The target is ATP synthase subunit delta from Eubacteriales.

Target sequence: MEKVDMRYAEALYELALEEDDLAAYYQDMQKVKDIFQADSMIIDFFAAALVSEKEKLALLEQTLEGQVGPYVLNFLKLLVKKKRIRWLIAICDDFKKKYLEHMGIVEGYVYSAMALDDAILTQIQSAISQKEKKQVQLQFVLDPSLLGGVKVVVGQHVYDGSLEARLGQLRAELLGSR

Starting minibinder: DLKKKLKKLYYKVVIYSLILAIATSDVKKAKKSSGSSSDEISEAEKKLEKAKMKLKELKREFKKLKKEYEEEEQ

A model of the two together, with the target as the first chain:
């Protein structure tokens, strides 16, 4: 049995491929996710039984026309008509997975106690991509518990350049050294 | 009446929540675009702050009116 979010994401993905416009749909779906996650009252409004379908569709048109492409706007209207708007965030996430898979991109995460500028992030991303032999896209995650350095996680692989890991390596070398 | 006023205010809160979310997205995009001037970014940030302040005001009014409505119903 196919899950609702995956069925809708697959349908939108196939349309985007037919239109040769996958990147534009991806950008629109990421924008939609950001907008609808900004305040829980937004999804609650579109899901509320006491708000008419006509009012919901009018608000989508009023606020999102010109903000996303017409096919993504019509997709949102379809979710309202089918009473599936609460699946929207999951649908956006499933679409992202399909997009990244199509592009051959693997997601990873860079943890640091301090913010990294974009140049450093790009350098780490290039180095990790070479080691993984795949195109890797890294997302930064602030982790104040790290003492220093960075930690990169890509799938099951961990590249731990933190101070804790370097001290741990030194201790292991001293204890296991003959 | 009070119920109709509350419904209108609820709709306004949702509308401005969407306006704020869209403005936030626009500022984020402008800062990452190589074609945006500092004046364009500053103008987008002013619109964002204005929307944020309006939303806070509307949410405050909504909470007050909702409490008033609940007291009359009891």
């Amino acid at each position: 049995m196919e899950k609702v979010d995956m069925r809708y994401a697959e349908a939108l993905y196939e349309l985007a491929l037919e239109e040769d416009d996958l990147a534009a749909y991806y950008q629109d779906m990421q924008k939609v996710k950001d907008i609808f996650q900004a305040d829980s009252m937004i999804i609650d409004f579109f899901a509320a039984a006491l708000v008419s379908e006509k009012e919901k569709l009018a608000l989508l048109e009023q606020t999102l026309e010109g903000q996303v492409g017409p096919y993504v706007l019509n997709f949102l209207k379809l979710l309202v008509k089918k009473k599936r708007i609460r699946w929207l965030i999951a649908i956006c996430d499933d679409f992202k997975k399909k997009y990244l898979e199509h592009m051959g991109i693997v997601e990873g995460y860079v943890y640091s106690a301090m913010a990294l500028d974009d140049a450093i992030l790009t350098q780490i991303q290039s180095a990790i991509s070479q080691k993984e032999k795949k195109q890797v896209q890294l997302q930064f995650v602030l982790d104040p518990s790290l003492l220093g350095g960075v930690k990169v996680v890509v799938g099951q692989h961990v590249y731990d350049g933190s101070l804790e890991a370097r001290l741990g390596q030194l201790r292991a070398e001293l204890l296991g050294s003959r | 009446d009070l119920k109709k006023k509350l419904k209108k205010l609820y709709y306004k809160v949702v509308i401005y929540s969407l306006i704020l979310a869209i403005a936030t997205s626009d500022v984020k995009k402008a800062k990452k675009s190589s074609g945006s001037s500092s004046d364009e970014i500053s103008e987008a940030e002013k619109k964002l702050e204005k929307a944020k302040m309006k939303l806070k005001e509307l949410k405050r009014e909504f909470k007050k009116l909702k409490k008033e409505y609940e007291e009359e119903e009891q």

All structures and binding outcomes here are computed predictions, with no experimental measurements behind them.

## Mutant 1

Q: The binder gets glutamate in place of Tyr11, which touches target Phe45 and hydrogen-bonds to Glu55, and threonine in place of Ala21, which touches target Ile35. Is predicted binding stronger or weaker?

A: Weaker. Thr21 adds target Ala38, but Glu11 keeps only Phe45, perhaps repelled by the target's Glu55. The starting design stays.

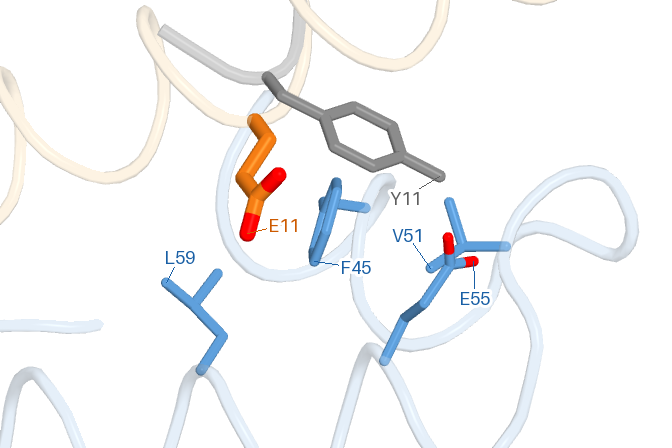
Glutamate at binder position 11 near target Phe45 and Glu55, with the old side chain gray, the new orange and the target blue. Each close-up shows one of several predicted models, with close polar atoms joined by dashes; the description keeps to bonds found in a majority of the models.

## Mutant 2

Q: Methionine replaces binder Tyr10 (on target Met41 and Phe45), phenylalanine replaces Tyr11, and tryptophan replaces Leu18 (on target Ile42, Phe46, Leu59 and Thr63). Should I worry about binding?

A: Yes, it is predicted to worsen greatly, and no reliable bound arrangement emerges. Tryptophan may be too bulky for that hydrophobic pocket, though the changes cannot be separated.

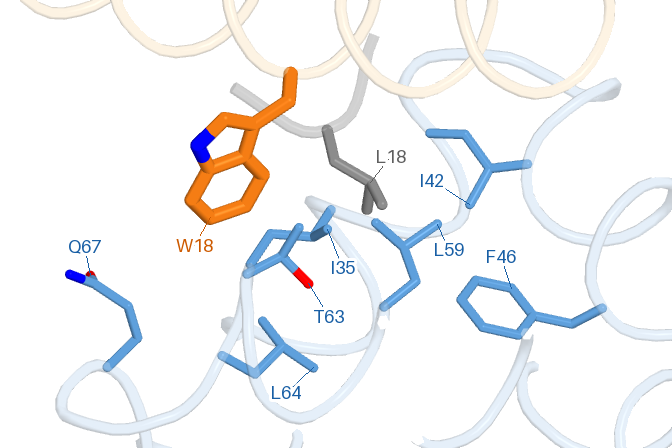
Tryptophan at position 18 near target Ile42, Phe46 and Leu59.

## Mutant 3

Q: Lysine replaces binder Val14 (on target Phe45), while threonines replace Ser17 (hydrogen-bonded to target Asp39) and Ile22 (on target Ile35, Thr63, Leu64 and Gln67). Does this outperform the best design so far?

A: No, predicted binding is far worse, and the model cannot place the binder with confidence. Burying lysine's charge beside a hydrophobic surface is one plausible cost.

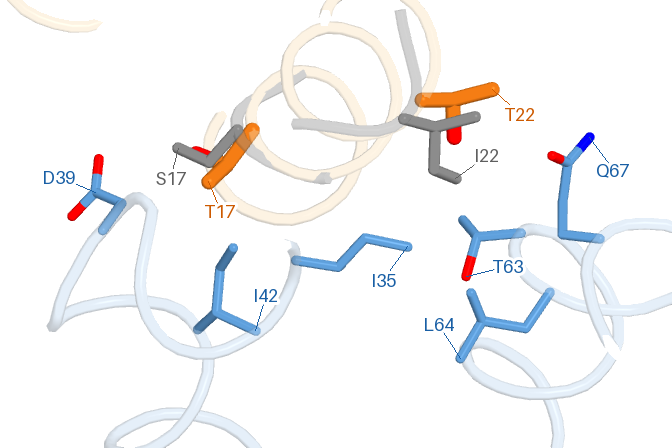
Threonines 17 and 22, overlaid on the earlier pose, near target Asp39 and Ile35.

## Mutant 4

Q: Do phenylalanine in place of binder Tyr11 (on target Phe45 and Glu55) and isoleucine in place of Leu18 (in the pocket by target Phe46) make a better binder?

A: Yes, by prediction, and both carry forward. Phe11 keeps Phe45, Ile18 trades target Leu59 for Ile35, and binder Lys7 forms a salt bridge with Glu55. Isoleucine's branching may fit the pocket better, though neither change is tried alone.

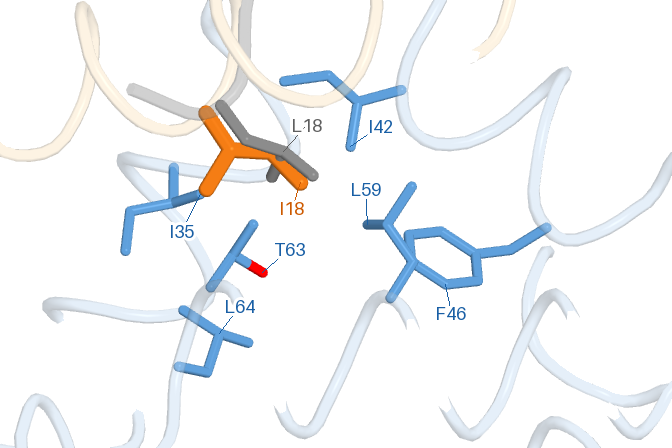
Isoleucine at position 18 among target Ile35, Ile42 and Phe46.

## Mutant 5

Q: Phenylalanine replaces binder Tyr10 (on target Met41 and Phe45), serine replaces Ala21 (on target Ile35), and glutamate replaces Lys59 (salt-bridged to target Asp39). Is this a poorer binder?

A: Yes, far poorer in the model. Phe10 adds target Val51 and Ser21 keeps Ile35, but Glu59 sits near Asp39. Turning attraction into repulsion is the likeliest cause.

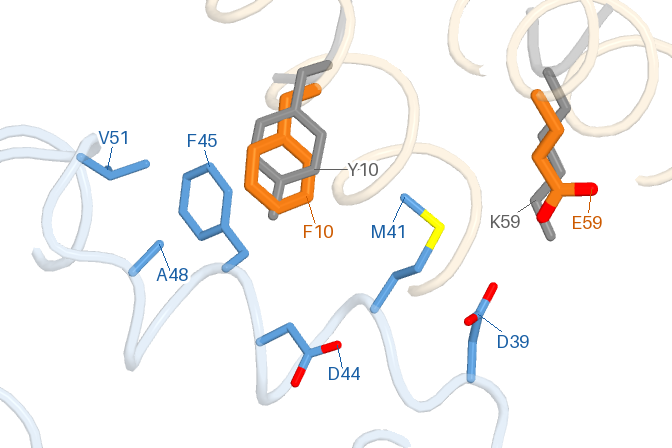
Phenylalanine 10 and glutamate 59 near target Phe45 and Asp39.

## Mutant 6

Q: Would I regret ordering alanine in place of binder Val14 (on target Phe45 and Leu59) with arginine in place of Ile15 (on target Leu59 and Thr63)?

A: No, predicted binding improves, and both are kept. Ala14 retains only Phe45 and Arg15 only Leu59, while binder Lys3, Leu6 and Lys7 reach target Leu50. A smaller residue at 14 may let the helix settle closer.

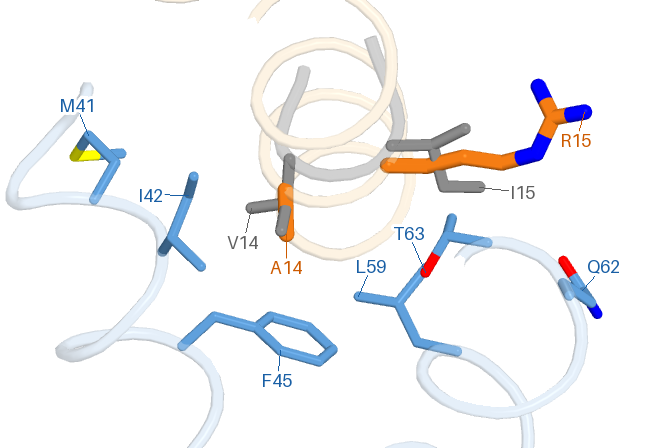
Alanine 14 and arginine 15 near target Phe45 and Leu59.

## Mutant 7

Q: Binder Tyr10 now touches target Phe45, Ala48 and Val51 and hydrogen-bonds to the target's backbone; Lys59 pairs with target Asp39. With glutamate at 10 and aspartate at 59, is binding stronger or weaker?

A: Much weaker, the prediction says. Glu10 only grazes Phe45, Asp59 makes no lasting contact, and the contacts with target Leu50 vanish. Losing both ring and salt bridge probably explains it.

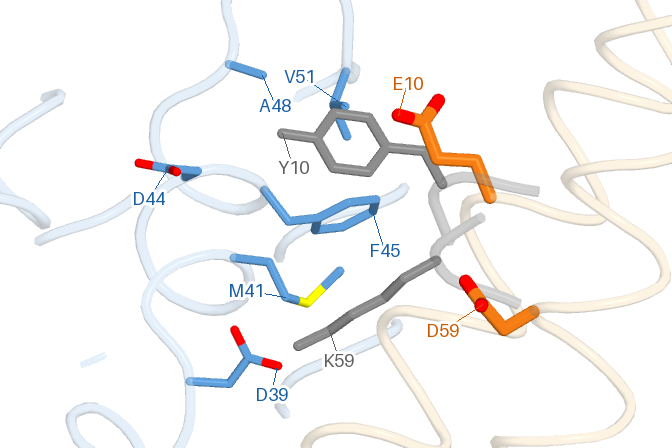
Glutamate 10 and aspartate 59 near target Phe45 and Asp39.

## Mutant 8

Q: Might arginine in place of binder Ala21 (on target Ile35), with glutamate in place of the binder's own Asp39 (no stable contact), wreck binding?

A: No, predicted binding is about the same, and neither is kept. Glu39 stays off the interface. Arg21 adds target Ala38 and a salt bridge to Asp34, perhaps too exposed to water to matter.

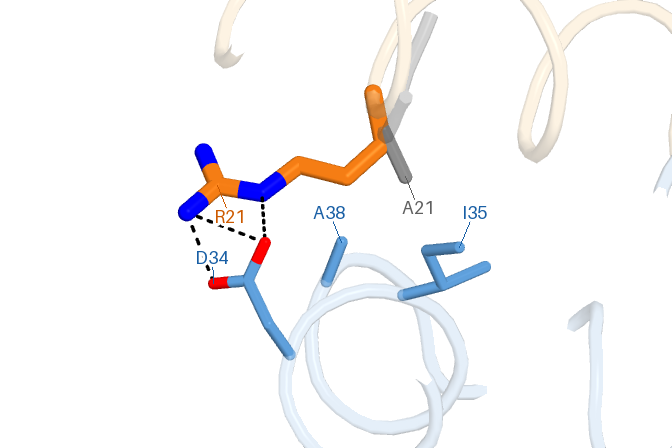
Arginine at position 21 near target Asp34, Ile35 and Ala38.

## Mutant 9

Q: Tyrosine replaces binder Phe11 (on target Phe45, Leu59 and Gln62), and histidine replaces Ser17 (on target Asp39 and Ile42). Does this beat the best design so far?

A: No, the predictions are on par. Tyr11 hydrogen-bonds to Gln62 and the backbone of Leu59, while His17 adds target Met41 but lacks serine's hydrogen bond. The contacts with target Leu50 go, so gains and losses may cancel.

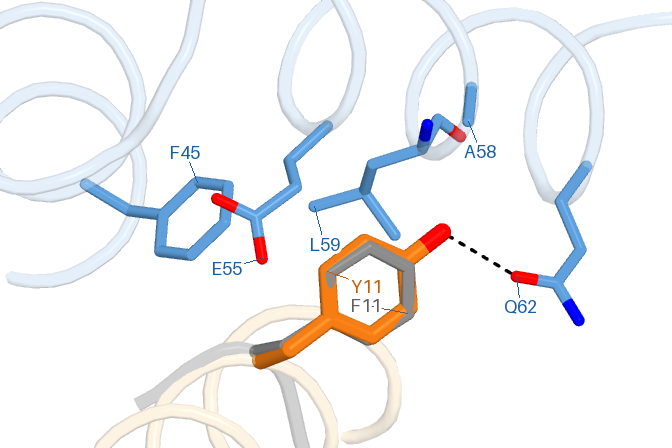
Tyrosine at position 11 near target Phe45, Leu59 and Gln62.

## Mutant 10

Q: Serine replaces binder Tyr10 (on target Phe45, Ala48 and Val51), tryptophan replaces Ala14 (on Phe45), and leucine replaces Ile22 (on target Ile35 and Gln67). Is the binder better?

A: No, it is predicted to be far worse. Ser10 keeps only Phe45 and Leu22 only Gln67. Trp14 reaches deep, to target Phe36, Phe46 and Leu60, but may wedge the helix away, since binder Ser17 loses target Asp39.

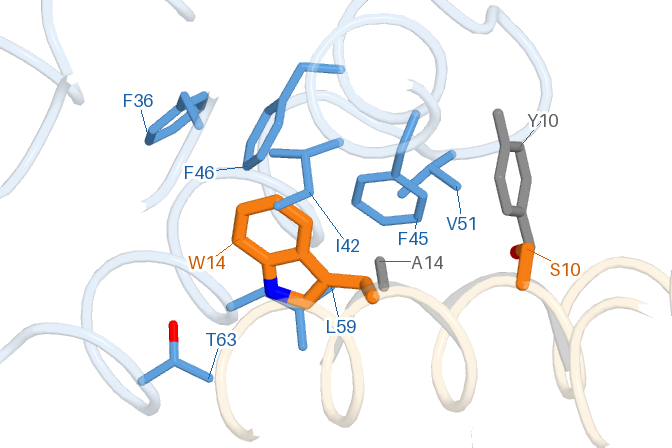
Tryptophan 14 and serine 10 near target Phe36, Phe45 and Phe46.

## Mutant 11

Q: Phenylalanine replaces binder Tyr10 (bonded to the target's backbone at Asp44 and Phe45), alanine replaces Leu20, and isoleucine replaces Ser25; these last two have no lasting target contact. Is this a poorer binder?

A: No, a better one by prediction, and all three carry forward. Phe10 lies against target Met41, Asp44, Phe45, Ala48 and Val51, Ile25 reaches target Asp34 and Ile35, and Ala20 stays clear. Broader hydrophobic coverage probably helps, which suggests Phe10 is not the problem in mutant 5.

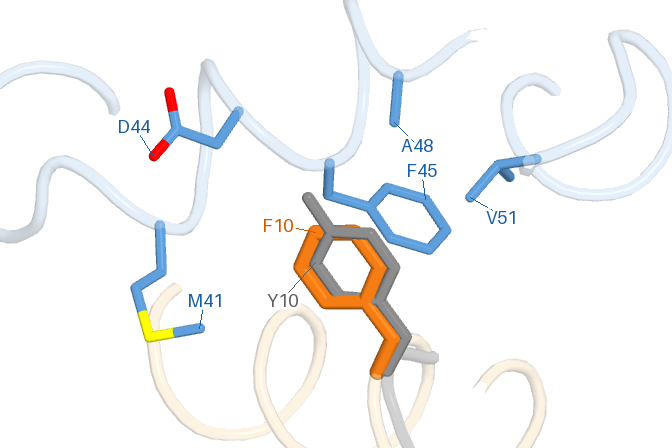
Phenylalanine at position 10 among target Met41, Phe45 and Val51.

## Mutant 12

Q: Would I regret alanine in place of binder Val13 (on target Met41) with methionine in place of Ile22 (on target Ile35 and Gln67)?

A: Not really; predicted binding barely moves, and neither is kept. Both retain their partners, suggesting some latitude in nonpolar shape.

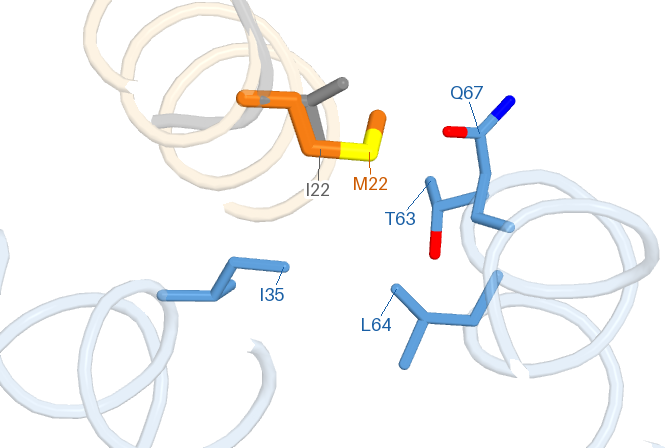
Methionine at position 22 near target Ile35 and Gln67.

## Mutant 13

Q: Histidine replaces binder Ile18 (on target Ile35, Ile42, Phe46, Leu59 and Thr63), and tyrosine replaces Ile25 (on target Asp34 and Ile35). Is this a stronger or weaker candidate?

A: Far weaker, as modelled. His18 trades Ile35 for target Leu64, and Tyr25 touches only target Lys31. A polar ring probably suits the oily pocket poorly.

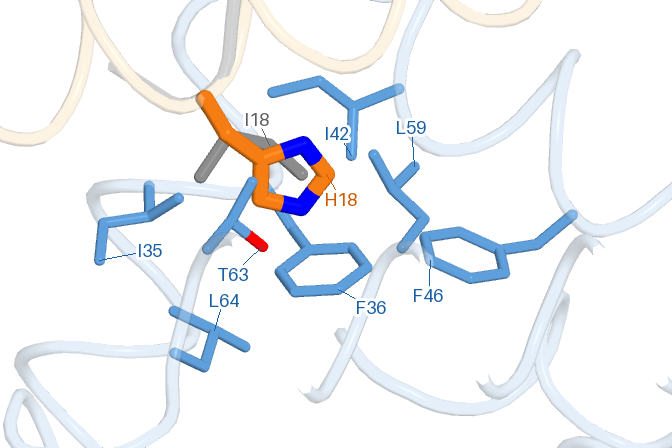
Histidine at position 18 among target Ile42, Phe46 and Leu59.

## Mutant 14

Q: Should I worry about asparagine in place of binder Phe11 (on target Phe45, Leu59 and Gln62) with alanine in place of Arg15 (on Leu59)?

A: No, predicted binding is much the same, though neither is kept. Asn11 touches only Phe45, and Ala15 just brushes Leu59 and target Thr63. The lost contacts apparently contribute little.

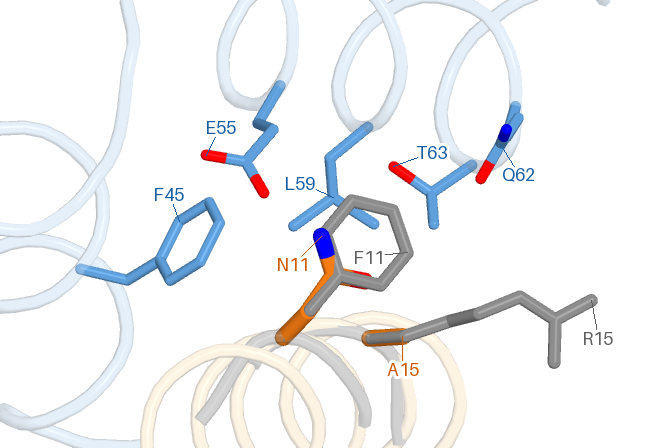
Asparagine 11 and alanine 15 near target Phe45 and Leu59.

## Mutant 15

Q: Leucine replaces binder Lys7 (on target Leu50), arginine replaces Ala21 (on target Ile35), and glutamine replaces Met53 (off the interface). Does this outperform the best design so far?

A: No, it is computed to be level. Leu7 keeps Leu50, Gln53 stays clear, and Arg21 again pairs with target Asp34 without evident benefit.

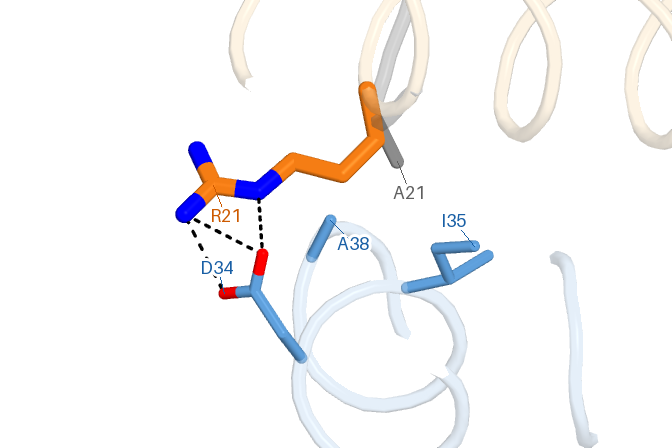
Arginine at position 21 beside target Asp34 and Ile35.

## Mutant 16

Q: Valine replaces binder Ala21 (on target Ile35), serine replaces Ile22 (on Ile35 and target Gln67), and methionine replaces Leu55 (grazing target Asp39). Does binding improve?

A: No, it is predicted to worsen. Val21 adds target Ala38, Ser22 hydrogen-bonds to Gln67, and Met55 still grazes Asp39. Binder positions 22 and 25 both lose Ile35, probably the main cost.

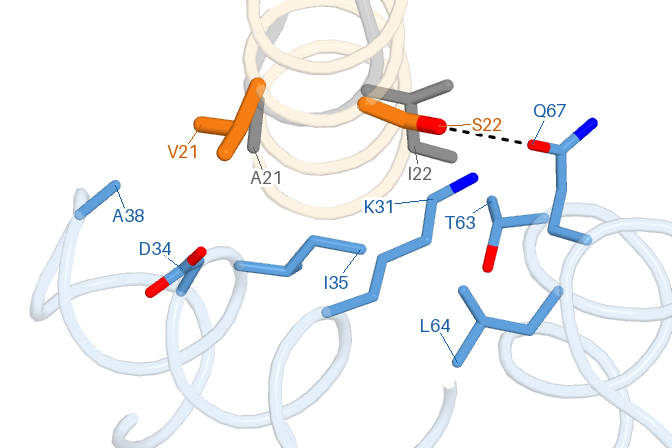
Serine 22 and valine 21 near target Ile35, Ala38 and Gln67.

## Mutant 17

Q: With leucine in place of binder Lys3 (on target Leu50) and glutamine in place of Met53 (off the interface), is the binder poorer?

A: No, it is predicted to be equivalent. Leu3 touches Leu50, as lysine's carbon chain presumably does just as well, and Gln53 stays clear.

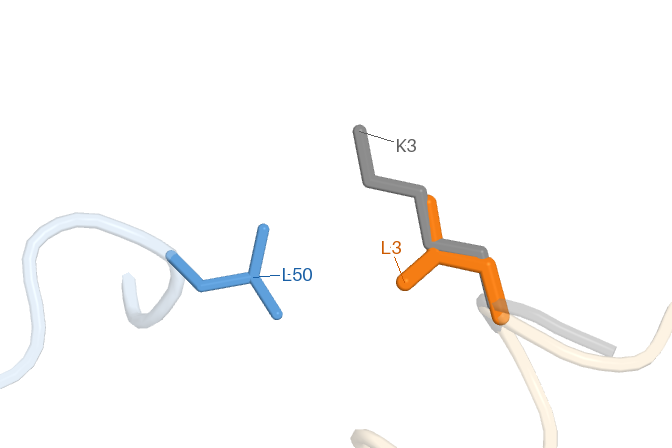
Leucine at position 3 beside target Leu50.

## What the target wants

The best design overall is mutant 11, predicted to bind far better than the start. It carries Phe10, Phe11, Ala14, Arg15, Ile18, Ala20 and Ile25.

Final sequence: DLKKKLKKLFFKVARYSIIAAIATIDVKKAKKSSGSSSDEISEAEKKLEKAKMKLKELKREFKKLKKEYEEEEQ

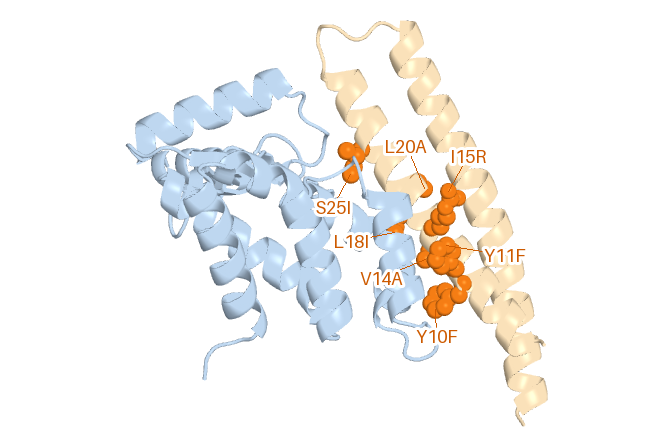
The final complex, with the target pale blue, the binder pale orange and changed side chains as orange spheres.

The predictions favor a largely hydrophobic face on the binder's first helix: an aromatic ring at 10 against target Met41, Phe45 and Val51, a small residue at 14 beside Phe45, isoleucine at 18 in the pocket by target Ile42 and Phe46, and nonpolar side chains at 22 and 25 over target Ile35. On the second helix, they favor Lys59 opposite target Asp39. Binder positions 3, 7, 13, 15 and 17 tolerate the changes tried, and 11 accepts several uncharged residues.

Most changes come in groups, so the cautions are inferences. The predictions argue against acids at binder positions 10, 11 and 59, bulky or charged residues at 14, large or polar rings at 18, and small polar residues at 10 and 22.